Fitting a minibinder to a lysine- and arginine-rich surface

Lysine and arginine make a demanding binding site. Their charged tips are comfortable in water, their stems are greasy and flexible, and a partner must repay them for the water and freedom they lose on contact. Such a site is the subject here, on a transcriptional regulator from Gammaproteobacteria, approached by an 80-residue helical minibinder. All structures and binding outcomes below come from computation, and none is measured.

Target sequence: MIKKSKRQQVINLVRARPIVRPKDLTEQELSKDYLYILAKEGVIDRVGRGLYQWPGKDMGRHQSLVEIGKLVPKGVVALLSALNYHNITTQNPHQIWLAIDRKSWRPEIYYPPVRFVTMSSVTLHAGVEVHSLDGVSVNVFCLAKTVADCFKYRNKVGLDVALEALREGWAGHRFTMDELYRYADICRVRKVMQPYIESLV

Starting binder sequence: SYAENAGIMEDVLDALDQALDGVKDKNDYKALAKYKKKVLALTDAGQVADAKKIKAQLESMLEAMGSKEMLQKLQEYREQ

Computed backbone of the complex, before any changes:
Amino acid sequence: MIKKSKRQQVINLVRARPIVRPKDLTEQELSKDYLYILAKEGVIDRVGRGLYQWPGKDMGRHQSLVEIGKLVPKGVVALLSALNYHNITTQNPHQIWLAIDRKSWRPEIYYPPVRFVTMSSVTLHAGVEVHSLDGVSVNVFCLAKTVADCFKYRNKVGLDVALEALREGWAGHRFTMDELYRYADICRVRKVMQPYIESLV
Amino acid sequence: SYAENAGIMEDVLDALDQALDGVKDKNDYKALAKYKKKVLALTDAGQVADAKKIKAQLESMLEAMGSKEMLQKLQEYREQ
């Protein structure tokens, strides 16, 4: 029986995992240089700095959120990613939209892909839900707060996204008018949201 | 009033954060980042009396930068 080469062992490792880092190879006494070589040959994909993946493999929402919870414990899942978490949109954003304090240094994160938005301390701590995913605490804004944020960031996520989230959340009885107005005030978007909220009734 | 001016300062900081997120020109980035640092310091110190002047200065900066992205940020800010 022919013994598998080190190159083939690395290929098998990358195929078996959602994502592979150089330390995953050194922990198994494999040269991390194989990742560079295989990526340059097009056998595997380099999807970020020090991040390698089998071609066509997608990181699931759940795994991405678990990693975010470990890497940025004070961050809060926001906007398109919070809408996806609450099952309000059909979009599964490529990047995790993550809110951090406006005074914080932006962490360097290569995996999972992250889109940062900054918020004041007051707005960052408003409407936070703590979810346990695989034993990791993950912060996610509640749906009503997420709708207000989508209006605040409408030029980044689109007004159509904000309106869809408002209408779908209301039709599904996912929040109250009191919650909407409370978070609209906290996010300082009440004037923008007012005519759309009034059109729901 | 203090509450009105504090609100204006917060709106300025929000606009600065969003502009900084999208800006690609190094000099524009430096100017916005420097201004954000100034506005944060004033806000943290409770020194909000000049909030309308600070708002007007941000509007002037965005207009002078003149890119499609910065002009869009200016329009958003004025619509608040």
């Amino acid at each position: 029986m022919i013994k598998k080469s080190k190159r083939q062992q690395v290929i098998n490792l990358v195929r078996a995992r959602p994502i592979v880092r150089p330390k995953d190879l050194t922990e198994q006494e494999l040269s991390k240089d194989y990742l560079y070589i295989l990526a340059k040959e097009g056998v595997i994909d380099r999807v970020g700095r020090g991040l390698y993946q089998w071609p066509g493999k997608d990181m699931g929402r759940h795994q991405s959120l678990v990693e975010i919870g470990k890497l940025v414990p004070k961050g809060v899942v926001a906007l398109l990613s919070a809408l996806n978490y609450h099952n309000i949109t059909t979009q599964n954003p490529h990047q995790i939209w993550l809110a951090i304090d406006r005074k914080s240094w932006r962490p360097e994160i290569y995996y999972p892909p992250v889109r940062f938005v900054t918020m004041s301390s007051v707005t960052l701590h408003a409407g936070v839900e703590v979810h346990s995913l695989d034993g990791v605490s993950v912060n996610v804004f509640c749906l009503a707060k997420t709708v207000a944020d989508c209006f605040k960031y409408r030029n980044k996520v689109g007004l159509d996204v904000a309106l869809e989230a408002l209408r779908e959340g209301w039709a599904g009885h996912r929040f109250t008018m009191d919650e909407l107005y409370r978070y609209a005030d906290i996010c300082r978007v009440r004037k923008v949201m007012q005519p759309y909220i009034e059109s729901l009734v | 009033s203090y509450a009105e001016n504090a609100g204006i300062m917060e709106d300025v900081l929000d606009a600065l954060d969003q502009a900084l997120d999208g800006v690609k020109d190094k000099n524009d980035y430096k100017a916005l980042a420097k201004y954000k640092k100034k506005v944060l310091a004033l806000t943290d110190a409770g020194q909000v009396a000049d909030a309308k002047k600070i708002k007007a200065q941000l509007e002037s900066m965005l207009e002078a930068m003149g890119s499609k992205e910065m002009l869009q940020k200016l329009q958003e800010y004025r619509e608040q």

Substitutions are always in the binder, and any residue numbered above 80 belongs to the target. At the start, the binder's first helix lies against the target's R102, R115, T118, K152, Y153, K156 and R188. Its second helix meets R102 and K103, while its fourth helix and tail run past K152 and the stretch from R154 to K156. Each round modifies the best design so far and is compared with it.

Round 1 is Y35M+K68P+E76A. Y35 in the second helix and K68 in the fourth have no lasting contact with the target, while E76, also in the fourth, rests against the target's N155. The predicted call: better, and all three are carried forward. A76 hydrogen-bonds to the target's R154 through its backbone, M35 and P68 stay out of contact, and the binder's Q18 loses a backbone hydrogen bond to K156. A smaller side chain at 76 may let the helix settle closer, but the credit cannot be divided.

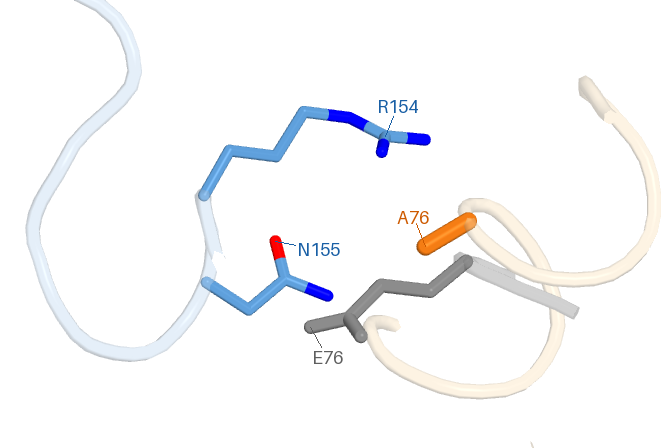
E76A beside the target's R154 and N155, with the old side chain in gray, the new one in orange and target residues in blue. Dashes in these pictures mark polar contacts in a single prediction; the discussion ignores those that don't recur across predictions.

Round 2 is E10Y+D11H+Q80N. In the first helix, E10 forms a salt bridge with the target's R102 and leans on R188, and D11 both packs and pairs with R188. The terminal Q80 hydrogen-bonds to K152. In this model, the trio appears to leave the binder far worse at binding, and it is discarded. No reliable pose emerges, so the new contacts are unknown. Removing neighboring acids that face arginines is a plausible cause.

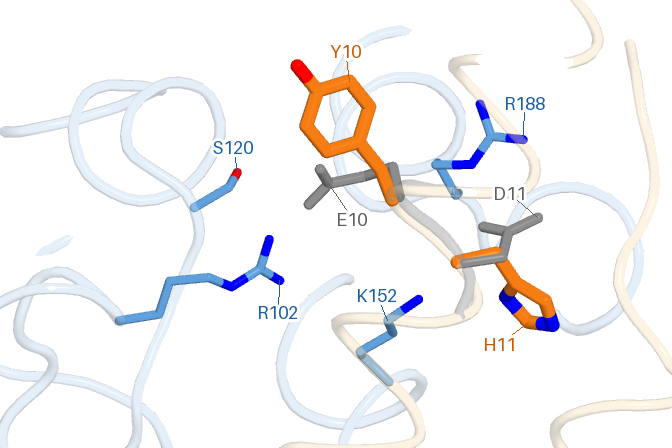
E10Y and D11H laid onto the earlier design's pose, with the target's R102, S120, K152 and R188.

Round 3 is L40M+Y77L. L40 in the second helix lies against the target's R102 and K103, and Y77 in the fourth makes no persistent contact. The way I read the prediction, the pair is a gain for binding, and both are kept. M40 touches the same residues as leucine did, and L77 remains off the interface. Elsewhere in the binder, D17 now packs on R102, Q18 regains its bond to K156, and Q80 lets go of K152. Flexible methionine may fit the stems of basic side chains more closely, although Y77L could contribute indirectly.

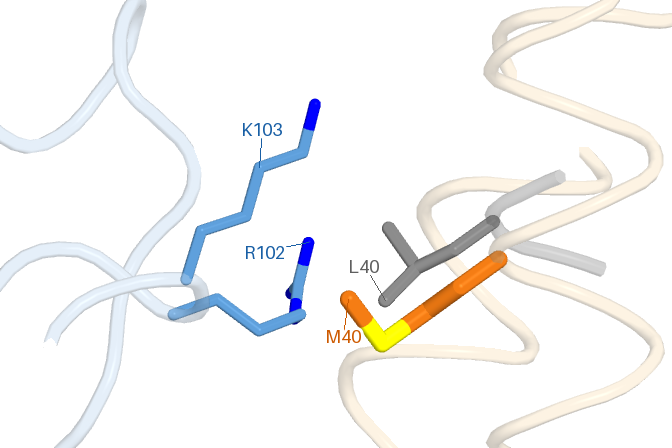
L40M with the target's R102 and K103.

Round 4 is E10V+A76N+Q80E. E10 pairs with the target's R102, A76 only grazes R154 and N155, and Q80 now hydrogen-bonds to the backbone of R188. This variant is predicted to engage the target far less strongly than the best design so far, and is dropped. Its placement is too uncertain to read contacts from. Valine cannot make a salt bridge and is a poor helix former, and an added acid at the tail evidently does not rescue the combination.

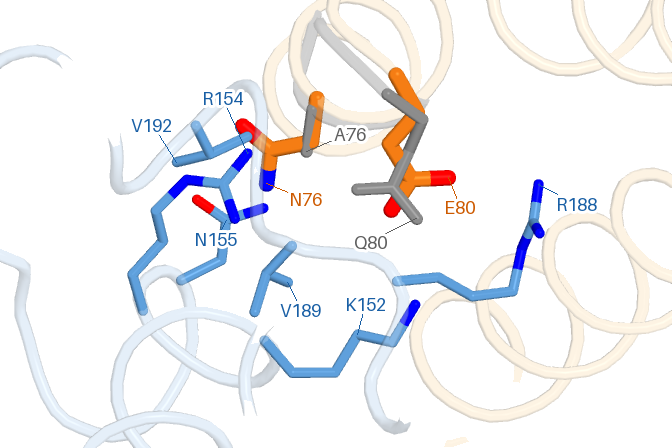
Q80E and A76N laid onto the earlier design's pose, with the target's K152, R154, N155, R188, V189 and V192.

Round 5 is D14R+D21W, both in the first helix. D14 forms salt bridges with the target's R102 and K152, and D21 with R115 and K156. The pair is a large predicted loss for binding and is set aside. The model finds no convincing arrangement for the complex. Arginine at 14 would bring positive charge among positive residues, and tryptophan at 21 would replace a compact acid with a bulky ring, so either could be responsible.

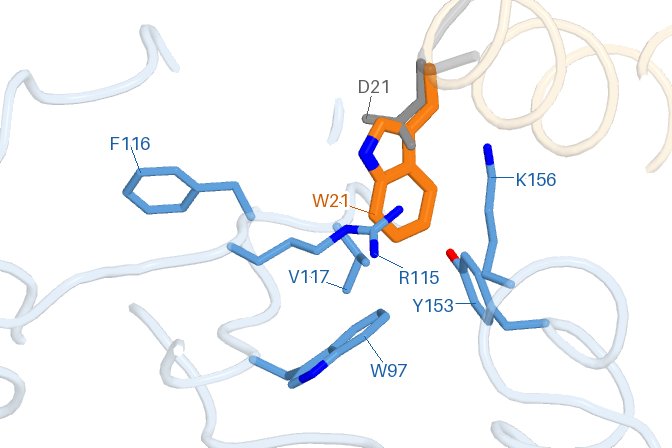
D21W laid onto the earlier design's pose, with the target's W97, R115, F116, V117, Y153 and K156.

Round 6 is A41K+K73V+Q80N. A41 in the second helix has no regular contact, K73 in the fourth sits near the like charge of the target's K156, and Q80 bonds to the backbone of R188. The computed call: better, and all three join the best design so far. K41 stays clear of the target, V73 brushes N155, and N80 hydrogen-bonds to R154, while the binder's Q18 again loses its bond to K156. Relief of charge repulsion and the shorter amide's new partner are both reasonable explanations. Q80N was also in round 2, a reminder that a combination's result is no verdict on each member.

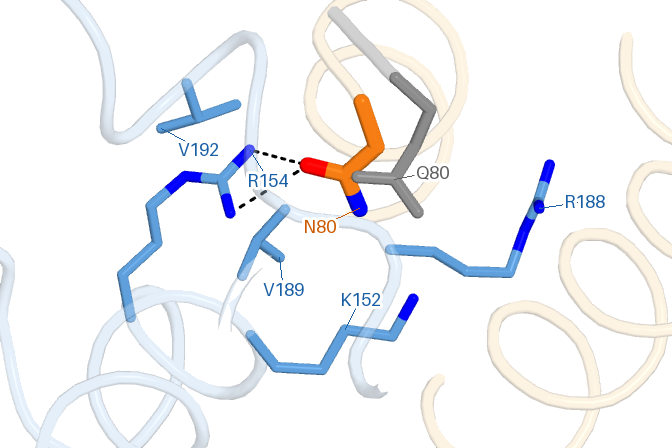
Q80N with the target's K152, R154, R188, V189 and V192.

Round 7 is D14A+Q72M+E79I. D14 pairs with the target's R102 and K152. In the fourth helix, Q72 makes a backbone hydrogen bond to N155 and E79 a salt bridge to R154. In this model, the change appears to leave the binder no better or worse at binding, so it is not adopted. A14 hardly reaches its former partners, but M72 keeps the backbone bond and packs on N155, and I79 packs on the target's V192. The binder's N80 also settles on V189 and forms backbone bonds with K191 and V192. These gains may offset the lost salt bridges, or those bridges may be worth less than they look.

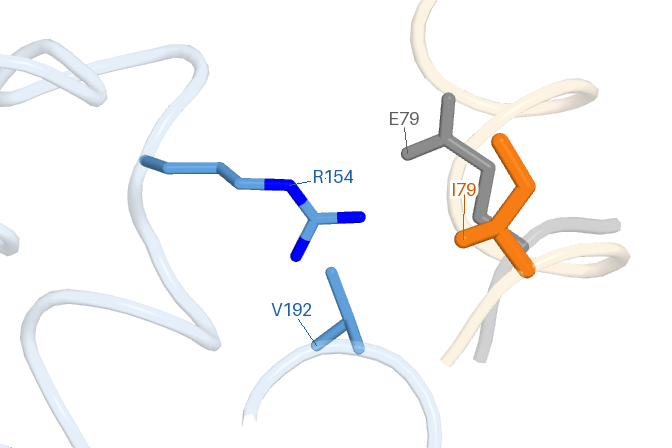
E79I with the target's R154 and V192.

Round 8 is E10Q+D11E+N80W. E10 pairs with the target's R102, D11 packs and pairs with R188, and N80 bonds to R154. As I see the prediction, this is a heavy loss for binding, and none is kept. Q10 only skims R102, S120 and R188, and the binder's K36 now lies near the like charge of R102. E11 preserves the contacts with R188, while W80 trades R154 for packing on K152 and a backbone bond to K191. Glutamine has nearly the shape of glutamate, which suggests that charge matters at 10, though the other substitutions may share the blame.

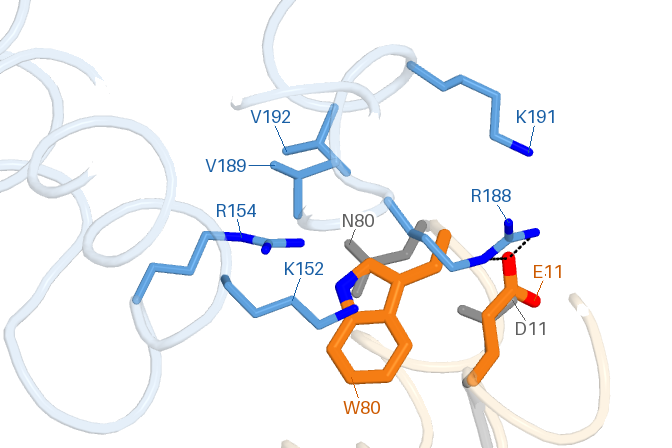
N80W and D11E with the target's K152, R154, R188, V189, K191 and V192.

Round 9 is L13Q+D44E+E79R. L13 in the first helix rests on the target's R102, D44 in the second pairs with K103, and E79 pairs with R154. The variant is expected to engage the target much less strongly than the best design so far, and goes no further. Q13 and E44 retain their predecessors' contacts, but R79 makes only glancing contact with R154, K191 and V192. The binder's Q72 gains packing on N155, and its K36 slips off R102. Since isoleucine at 79 was tolerated in round 7, the added positive charge is a likelier culprit than the missing salt bridge alone.

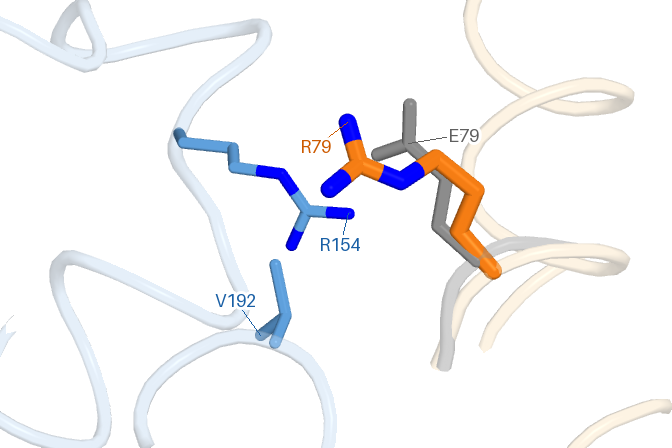
E79R with the target's R154 and V192.

Round 10 is E10Y+D17E+M40L. E10 pairs with the target's R102. D17, further along the first helix, packs and pairs with R102 and hydrogen-bonds to T118, and M40 covers R102 and K103. The set is a large computed loss for binding and is rejected. E17 does everything aspartate did, but Y10 turns to the target's S120, L40 touches only K103, and the binder's K36 loses its packing. The lost contacts converge on R102, suggesting that this arginine needs both charge pairing and nonpolar cover.

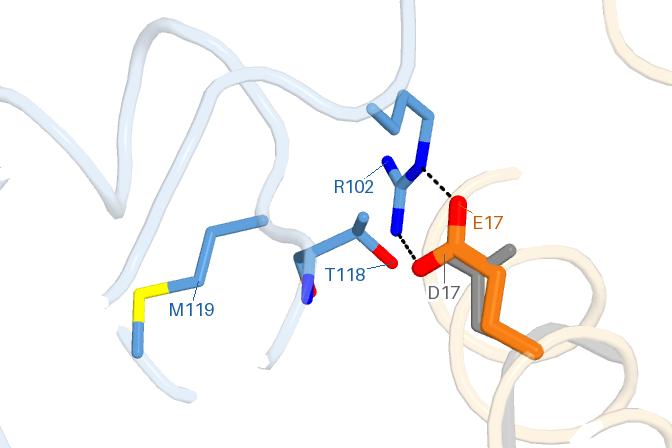
D17E with the target's R102, T118 and M119.

Round 11 is D14Y+D21Y+N80K. D14 pairs with the target's R102 and K152, D21 with R115 and K156, and N80 bonds to R154. The predicted call: far worse, and the best design so far stands. The variant has no dependable pose. It removes acids and adds a lysine opposite a basic surface. Alanine at 14 was tolerated in round 7, so any harm at that position may involve bulk as well as lost charge.

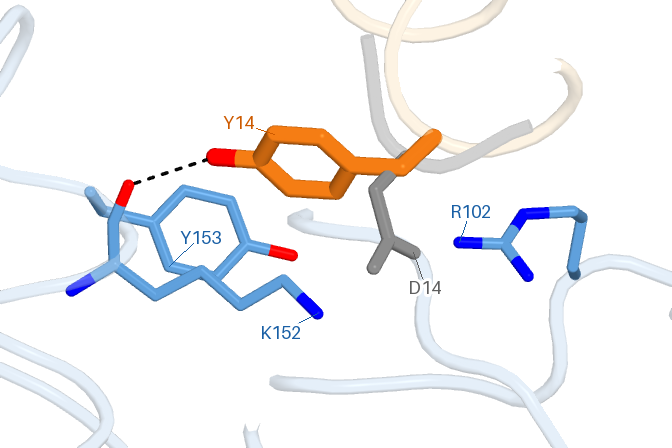
D14Y with the target's R102, K152 and Y153.

Round 12 is D21G+M40L+N80Q. D21 pairs with the target's R115 and K156 and packs on the latter, M40 lies on R102 and K103, and N80 bonds to R154. In this model, the substitutions appear to leave the binder worse at binding, and they are not retained. G21 scarcely touches K156, and Q80 hovers near K152, R188 and K191. L40 again reaches only K103, and the binder's D17 and K36 stop packing on R102, though K36 bonds to its backbone. All three positions give up contacts, and glycine may also loosen the helix. The decline is milder than in the rounds with aromatic rings at 21, although the accompanying substitutions differ.

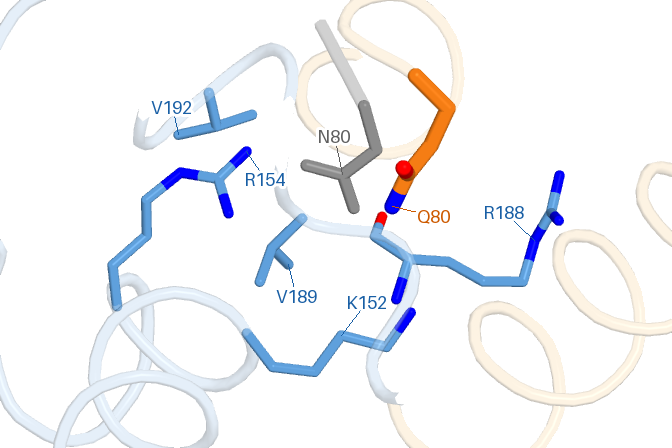
N80Q with the target's K152, R154, R188, V189 and V192.

Round 13 is Q18Y+N80Y. Q18 in the first helix hydrogen-bonds to the backbone of the target's K152 and packs on Y153, while N80 bonds to R154. By my reading of the model, this is a major loss for binding, and both are left behind. Y18 shifts to N155 and K156, packing on them and bonding to the backbone of N155, and the binder's D21 no longer packs on K156. Y80 rests on K152. The rings find contacts of their own, but apparently these cannot replace those of the smaller amides.

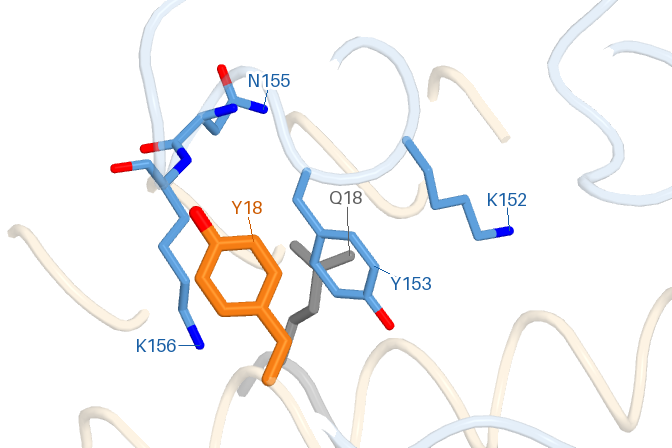
Q18Y with the target's K152, Y153, N155 and K156.

Round 14 is I8Q+D11E+K36F. I8 in the first helix just brushes the target's R188, D11 packs and pairs with it, and K36 in the second helix lies against R102. The variant is modelled as engaging the target far less strongly than the best design so far, and is abandoned. Q8 and F36 make no stable contact, and E11 pairs with K152 and R188 but no longer packs on the arginine. The binder's Q18 regains its bond to K156, but hydrogen bonds are lost from G7 to R188, Q72 to N155 and N80 to R154. Such scattered losses suggest that the whole binder shifts, and an extra salt bridge does not compensate.

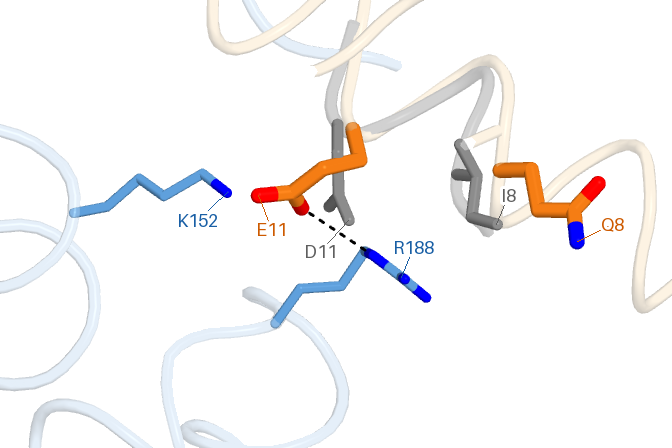
D11E and I8Q with the target's K152 and R188.

Round 15 is E10R+V73A. E10 pairs with the target's R102, and V73 lightly touches N155. The pair is a large predicted loss for binding and is not taken up. R10 packs on R188 and bonds to the backbone of the target's I186, and the binder's D11 gains a salt bridge with K152. A73 touches N155 as lightly as valine did, so reversing the charge next to R102 is the more probable cause.

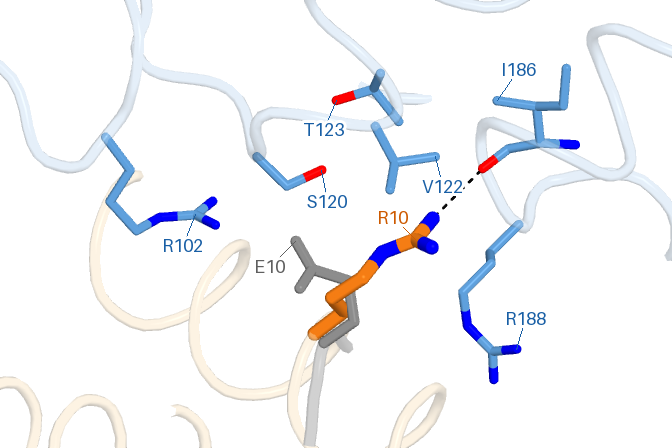
E10R with the target's R102, S120, V122, T123, I186 and R188.

The best design overall is the one from round 6, carrying Y35M+L40M+A41K+K68P+K73V+E76A+Y77L+Q80N. It is predicted to bind far better than the starting design, with a confidently modelled interface.

Final binder sequence: SYAENAGIMEDVLDALDQALDGVKDKNDYKALAKMKKKVMKLTDAGQVADAKKIKAQLESMLEAMGSPEMLQVLQALREN

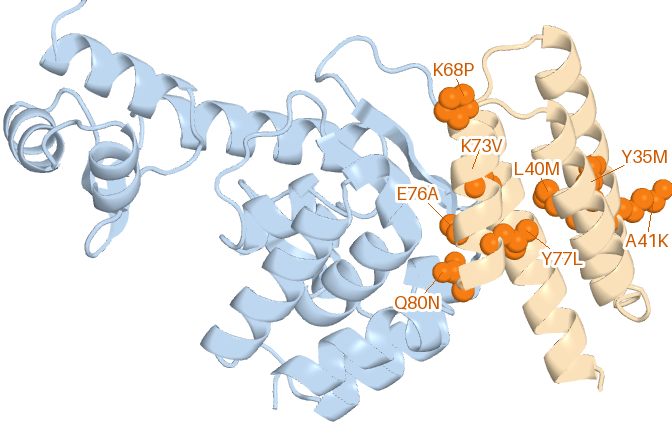
The whole final complex, with the target in pale blue, the binder in pale orange and side chains that differ from the start as orange spheres.

The predictions favor an acidic first helix against this basic surface. Glutamate at binder position 10, paired with the target's R102, has the strongest support, since every variant replacing it fares far worse, though always alongside other substitutions. The favored design also keeps aspartates at 11 for R188, at 14 for R102 and K152, at 17 for R102 and T118, and at 21 for R115 and K156. In the second helix, D44 pairs with K103, while M40 joins L13 and K36 in packing against R102.

Elsewhere the predictions favor modest, uncharged side chains: glutamine at 18 for the backbone of the target's K152, valine at 73 in place of a lysine near K156, alanine at 76, and asparagine at 80 for R154. Position 79 can pair an acid with R154, but isoleucine packing on V192 does about as well when accompanied by A14 and M72. The combinations to avoid are those that put positive charge at 10, 14, 79 or 80, or large aromatic rings at 10, 14, 18, 21, 36 or 80. No variant that lengthens an interface aspartate to glutamate improves the predicted binding, even with its salt bridge intact.